# Side-chain changes in a minibinder against an Acetobacter DUF2513 domain-containing protein

Target, the DUF2513 domain-containing protein from Acetobacter: MTEISENFSRKMLQLASETANPDFEALDPGHPVEDLDDYIMAHLRHLISAGLIRVGGIQRTSTRRWIYHGPVSLTPAGHLVLD

Starting minibinder: SDELLSMTERYQVVEDYAAENGLSEEKLDRYWMLVLARIAEIKGLSAEQLIFARISYDEFMDILNDVVANA

Computed backbone of the complex, before any changes:
């Protein structure tokens, strides 16, 4: 089970505020993780479900992995939380 | 406590409200932002603390109703 990190969430929000095509894989979790892509998607799903980030689309693949498509942006709430 | 809502649970309540009342995406986004700002004010939280703040369902509904009535 992936535990959501406040610090990593804020890093993702900050990067998403800077570009519609953020390179989340460049972010450092600050501790070892088994699968960085899975860690990123757990956080992205969380931020979407919290109404802070939008993406063009998100789906679960047949291999039970999450992927996303299209531009990334912050909602007004997402900008508020960064301040 | 057993009654505390997570951030995602609070957003789901606002999303459901927006769907039930036919609100535009713009209004959904605005109401959600206003609710978060109000929680921060009431609880004395910084913007960064809002992501993980916990609030009871009853307190949250009071805030949401107030935001809706004054928006």
């Amino acid at each position: 089970m992936t535990e959501i990190s406040e610090n990593f969430s804020r890093k993702m929000l900050q990067l998403a505020s800077e570009t519609a095509n953020p390179d989340f894989e460049a972010l450092d979790p600050g501790h070892p993780v088994e699968d960085l892509d899975d860690y990123i998607m757990a956080h992205l799903r969380h931020l979407i479900s919290a109404g802070l980030i939008r993406v063009g689309g998100i789906q679960r693949t047949s291999t039970r992995r999450w992927i996303y498509h299209g531009p990334v942006s912050l909602t007004p709430a997402g900008h508020l939380v960064l301040d | 406590s057993d009654e505390l809502l997570s951030m995602t649970e609070r957003y789901q309540v606002v999303e459901d409200y927006a769907a039930e009342n036919g609100l535009s995406e713009e209004k959904l986004d605005r109401y959600w932002m206003l609710v978060l700002a109000r929680i921060a004010e009431i609880k004395g939280l910084s913007a960064e603390q809002l992501i993980f703040a916990r609030i009871s369902y009853d307190e949250f509904m009071d805030i949401l109703n107030d935001v809706v009535a004054n928006a």

All structures and binding effects described here are computational predictions, not measurements.

## Round 1: Y11M + D29Q + W32L + A37I

Y11M + D29Q + W32L + A37I is predicted to strongly disfavor binding relative to the starting design, which remains the baseline. The variant has no reliable pose. It gives up binder Y11's aromatic packing on target A50 and G51, W32's hydrogen bonding to their backbone, and D29's salt bridge to target R54. Any of these losses could matter.

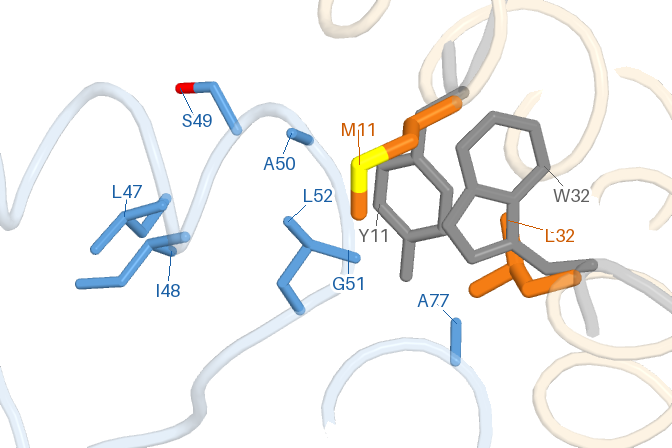
Y11M and W32L, overlaid on the earlier pose near target A50, G51 and A77, with old side chains gray, new ones orange and target residues blue. Dashes in these pictures mark polar contacts in a single prediction; some don't hold up in repeat predictions, and the text doesn't count them.

## Round 2: L28A + L36I + F52R

Under L28A + L36I + F52R, predicted affinity falls sharply, and the baseline stands. The helix 2 leucines only graze the target, while binder F52 in helix 3 rests on target I4, S5 and E6. With no dependable pose, the loss cannot be traced to one change.

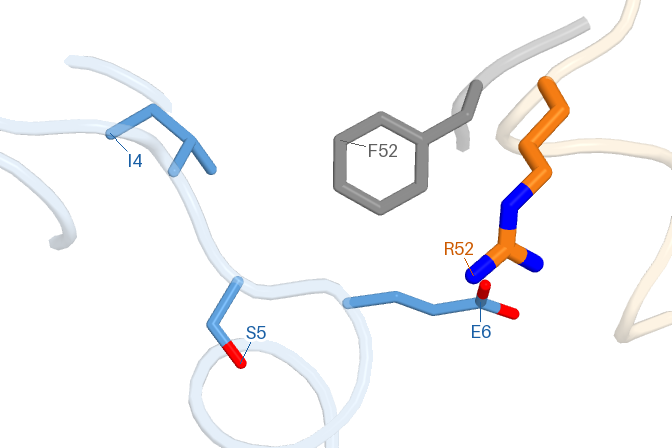
F52R, overlaid on the earlier pose beside target I4, S5 and E6.

## Round 3: L36F

L36F seems to hurt predicted binding and is dropped. The leucine lightly touches target L52, A77, L80 and V81. Phenylalanine packs on V81, but binder W32 loses its packing on target A50, suggesting that the ring disturbs the neighboring fit.

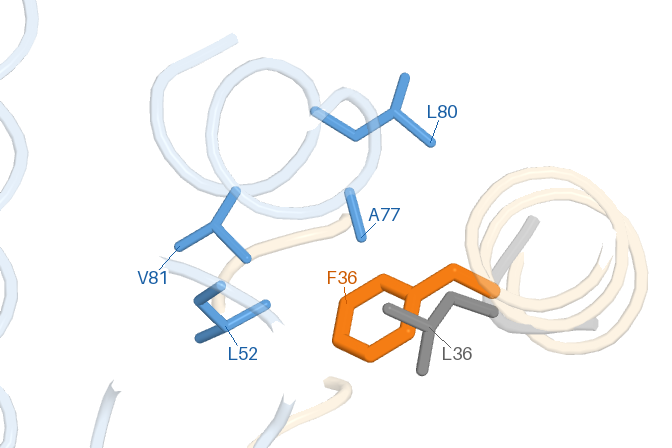
L36F among target L52, A77, L80 and V81.

## Round 4: Q49K

In silico, the Q49K variant's affinity is on par with the baseline, which is retained. The glutamine only brushes target E6, and lysine forms no lasting contact despite its complementary charge. Binder I51 gains packing on target L52 without evident benefit.

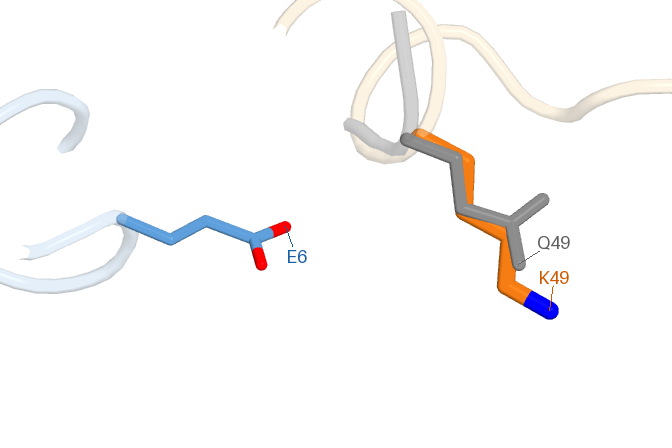
Q49K near target E6.

## Round 5: F52S

F52S likely favors complex formation, according to the prediction, and enters the baseline. The phenylalanine's packing on target I4, S5 and E6 gives way to a light touch on E6. Lost contacts do not explain a gain, though a small polar residue may suit this spot near the target's N-terminus.

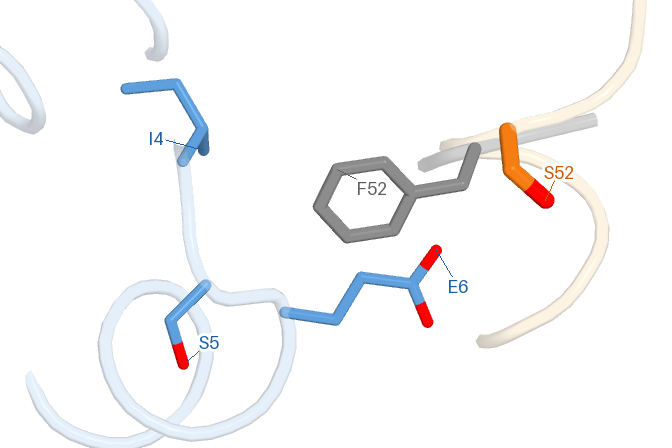
F52S beside target I4, S5 and E6.

## Round 6: E25Q + W32V + A37W + A47Y

The predicted effect of E25Q + W32V + A37W + A47Y is that binding gets much weaker, so the baseline stands. No reliable pose emerges. The set removes binder E25's salt bridge to target R54 and W32's ring, while adding bulk where alanines face target L80 and V81. These effects cannot be separated.

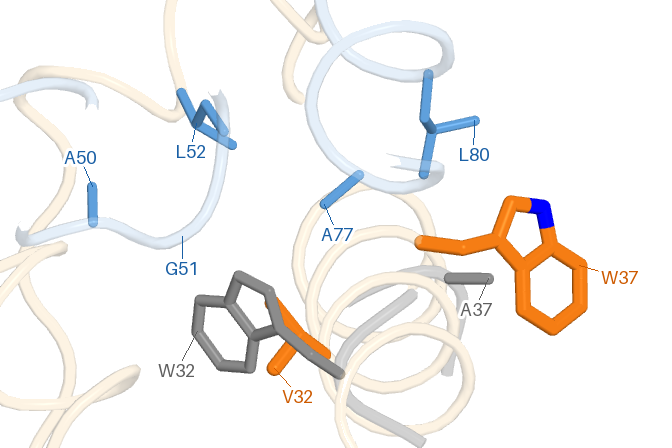
W32V and A37W with target A50, G51, L52, A77 and L80.

## Round 7: L28F

L28F, in helix 2, strongly disfavors binding in the prediction and is discarded. The leucine grazes target R54, whereas phenylalanine makes no steady contact. Binder E25 loses its packing on R54 and A37 gains packing on target L80, so the ring may shift how the helix sits.

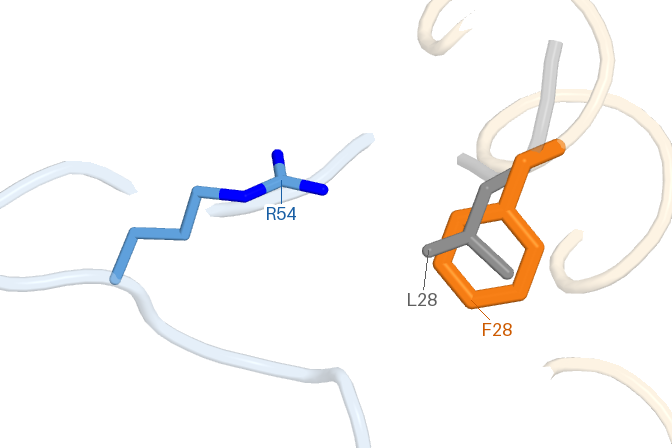
L28F near target R54.

## Round 8: I51M

Under I51M, computed affinity moves upward, and the change joins the baseline. Both side chains pack on target V81, and binder A47 now reaches target D83. Flexible, unbranched methionine may let helix 3 settle closer to the target's C-terminal end.

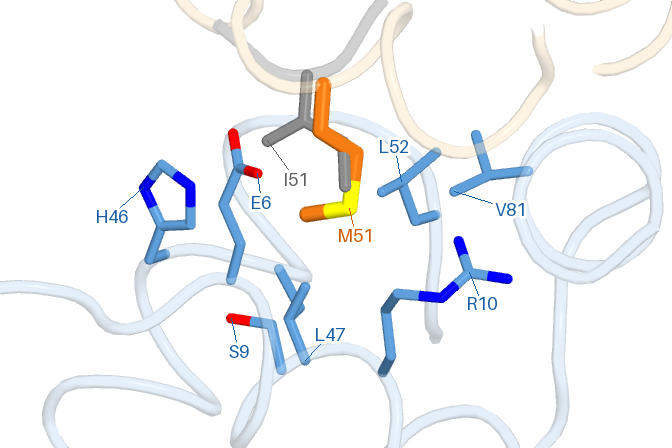
I51M with target residues including E6, R10, L52 and V81.

## Round 9: T8P

T8P seems to do nothing for predicted binding and is set aside. Proline in helix 1 keeps threonine's packing on target S49 and A50 and adds H46, but the wider contact brings no clear advantage.

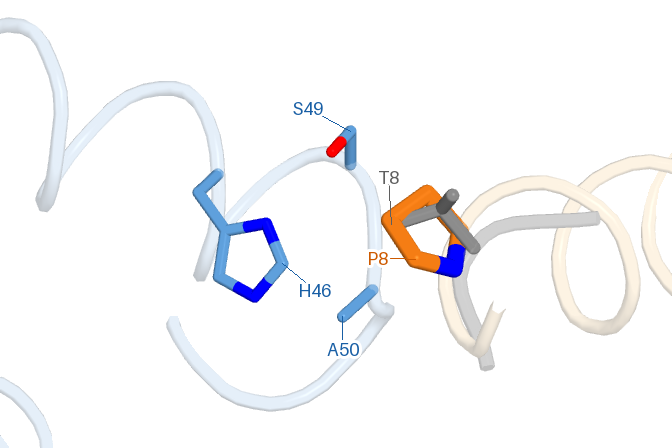
T8P against target H46, S49 and A50.

## Round 10: W32F

In silico, the W32F variant's affinity drops far below that of the baseline, which is kept. Binder W32 packs on target A50, G51 and A77 and hydrogen-bonds to the A50 and G51 backbone. Phenylalanine is smaller and lacks the indole NH, and the variant finds no reliable pose. This baseline appears to depend on the tryptophan.

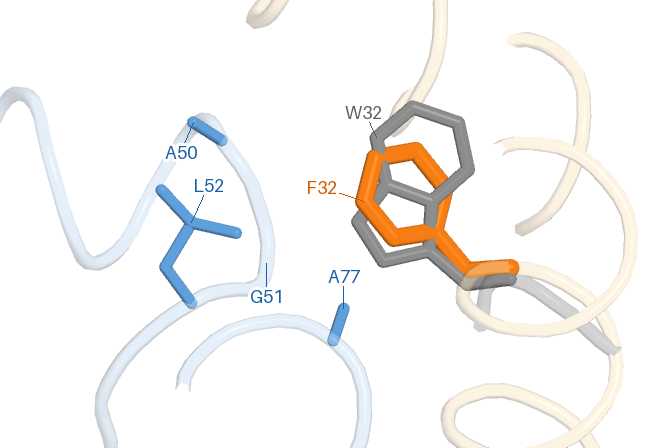
W32F, overlaid on the earlier pose beside target A50, G51, L52 and A77.

## Round 11: E25H + L36K + A47Q

E25H + L36K + A47Q is expected to disfavor complex formation strongly and is not adopted. The pose is unresolved. Lysine replaces a leucine that packs on target A77, and burying a charge there could be costly. However, the simultaneous changes facing target R54, V81 and D83 leave the cause open.

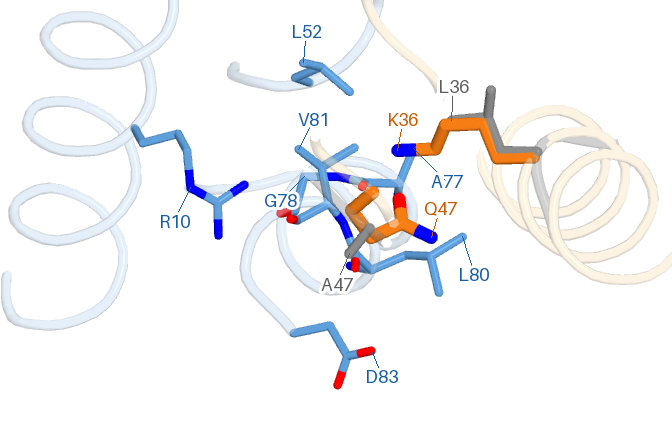
A47Q and L36K, overlaid on the earlier pose near target A77, L80, V81 and D83.

## Round 12: M7L + E25I + A47N

The predicted effect of M7L + E25I + A47N is that binding gets stronger, and the set enters the baseline. Binder L7 keeps methionine's contact with target A50 but not L52. I25 packs on target R54 without a salt bridge, so that charge pair appears dispensable here. N47 trades target V81 for L80, hydrogen-bonding to its backbone, and still touches D83.

Elsewhere, binder L50 gains target L80 and M51 gains E6, while binder L36 loses A77 and S52 loses a hydrogen bond to E6. No single change can be credited.

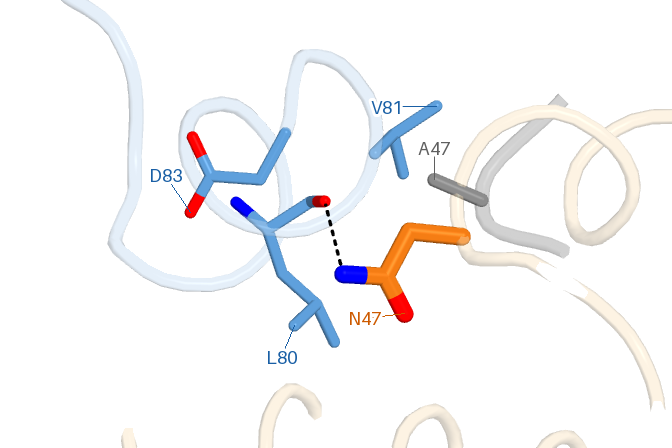
A47N beside target L80, V81 and D83.

## Round 13: W32F

W32F has a neutral predicted influence on binding in this baseline, and tryptophan stays. Phenylalanine preserves the packing on target G51 and A77 but loses the backbone hydrogen bonding. Binder Y11's contact with target S49 and N47's bond to L80 also disappear. The contrast with round 10 suggests that the changes from round 12 make the interface less reliant on the indole.

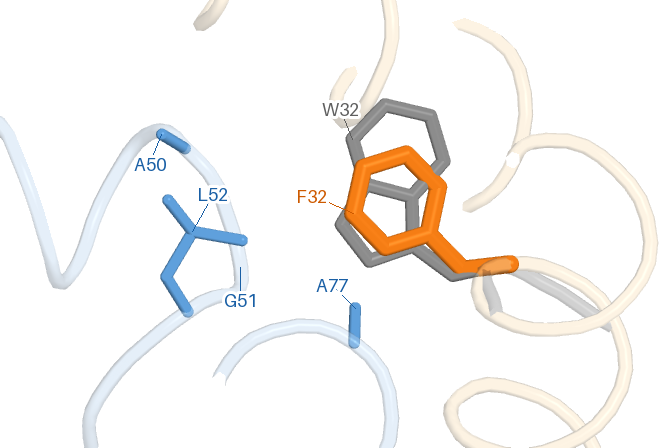
W32F with target A50, G51, L52 and A77.

## Round 14: Y11Q + W32Q + M33V + E48Q

Under Y11Q + W32Q + M33V + E48Q, predicted affinity falls steeply, and the baseline is unchanged. Binder Q11 loses target S49, Q32 retains only A77, and V33 loses L80. New hydrogen bonds from binder Q48 to target R10 and D83 do not compensate, nor does added packing by binder L7 and L36. Removing both aromatic rings around target G51 is a plausible but unisolated cause.

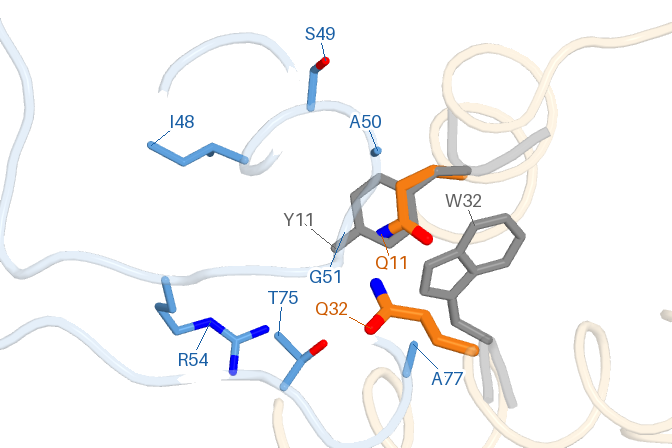
W32Q and Y11Q around target S49, A50, G51 and A77.

## Round 15: T8P + M33V + A37K + E48S

T8P + M33V + A37K + E48S seems to help predicted binding and is carried forward. Binder P8 again adds target H46. V33 keeps target P76 and A77 but releases L80, which binder K37 and L36 now pack against, with L36 also regaining A77. S48 hydrogen-bonds through its backbone to target R10, which the glutamate only skimmed.

Binder Y11 loses target S49, L50 loses L80, and N47 loses its bond to L80. Since T8P alone was neutral earlier, the gain may come from the other changes or from their combination.

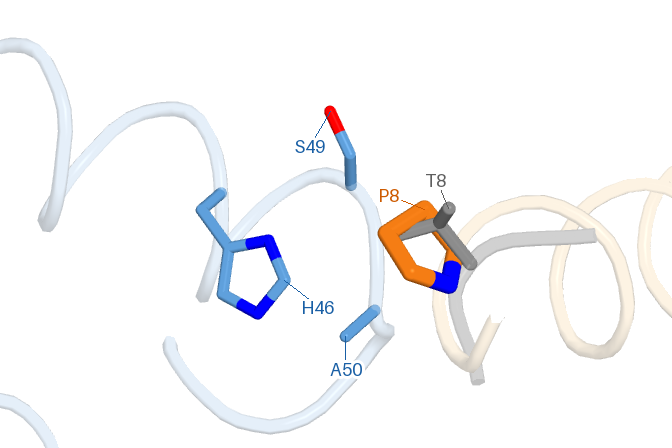
T8P beside target H46, S49 and A50.

## Round 16: I25T + W32H + V33D + S52H

In silico, the affinity of I25T + W32H + V33D + S52H declines sharply, and the baseline is retained. No dependable pose is found. The set shrinks the ring at binder position 32 and puts a charge where V33 meets nonpolar target P76 and A77. Either could be harmful, as could the changes facing target R54 and E6.

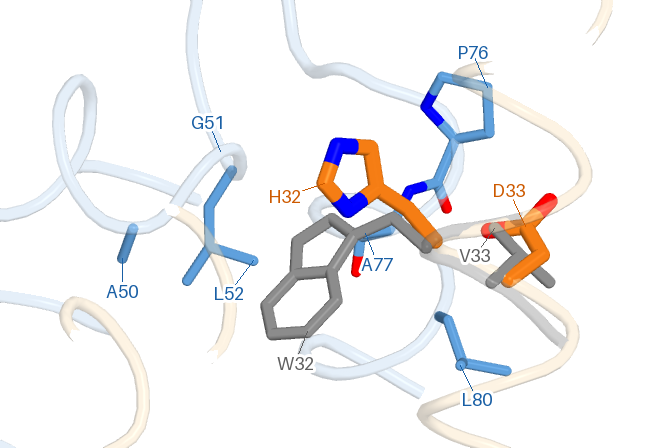
W32H and V33D, overlaid on the earlier pose near target A50, G51, P76 and A77.

## The resulting design

The best design is that of round 15, carrying M7L + T8P + E25I + M33V + A37K + A47N + E48S + I51M + F52S. It is predicted to bind far better than the start, with a confidently modelled interface.

Final minibinder: SDELLSLPERYQVVEDYAAENGLSIEKLDRYWVLVLKRIAEIKGLSNSQLMSARISYDEFMDILNDVVANA

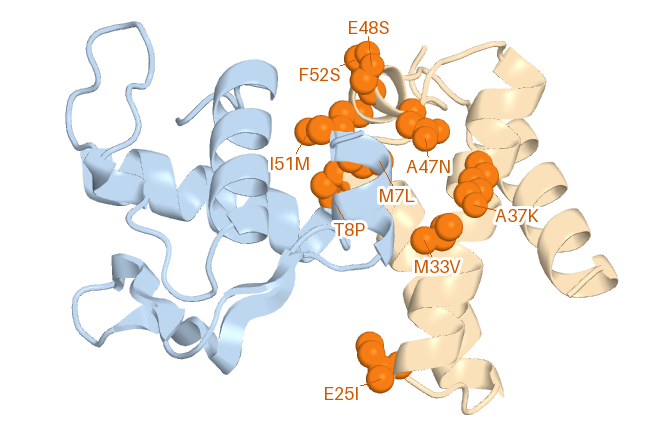
The final complex, with the target pale blue, the binder pale orange and side chains that differ from the start as orange spheres.

## What the predictions favor against this target

Around target A50 and G51, the predictions favor aromatic packing from binder Y11 and W32, flanked by L7 and P8. Tryptophan, which also hydrogen-bonds to the target backbone, is the safest choice at position 32. Phenylalanine is tolerated in only one of the two backgrounds tried.

Target P76, A77, L80 and V81 suit aliphatic packing, supplied by binder V33, L36, L50, M51 and probably the hydrocarbon stem of K37. Methionine is preferred to isoleucine at position 51, and serine to phenylalanine at 52.

The polar contacts retained are binder D29's salt bridge to target R54 and S48's backbone hydrogen bond to target R10. Position 25 can meet R54 with a nonpolar side chain, and position 47 accepts asparagine against target L80.

The predictions argue against phenylalanine at binder positions 28 and 36. They also caution against charges at 33 and 36 and nonaromatic residues at 11 and 32, although these were tried only alongside other changes.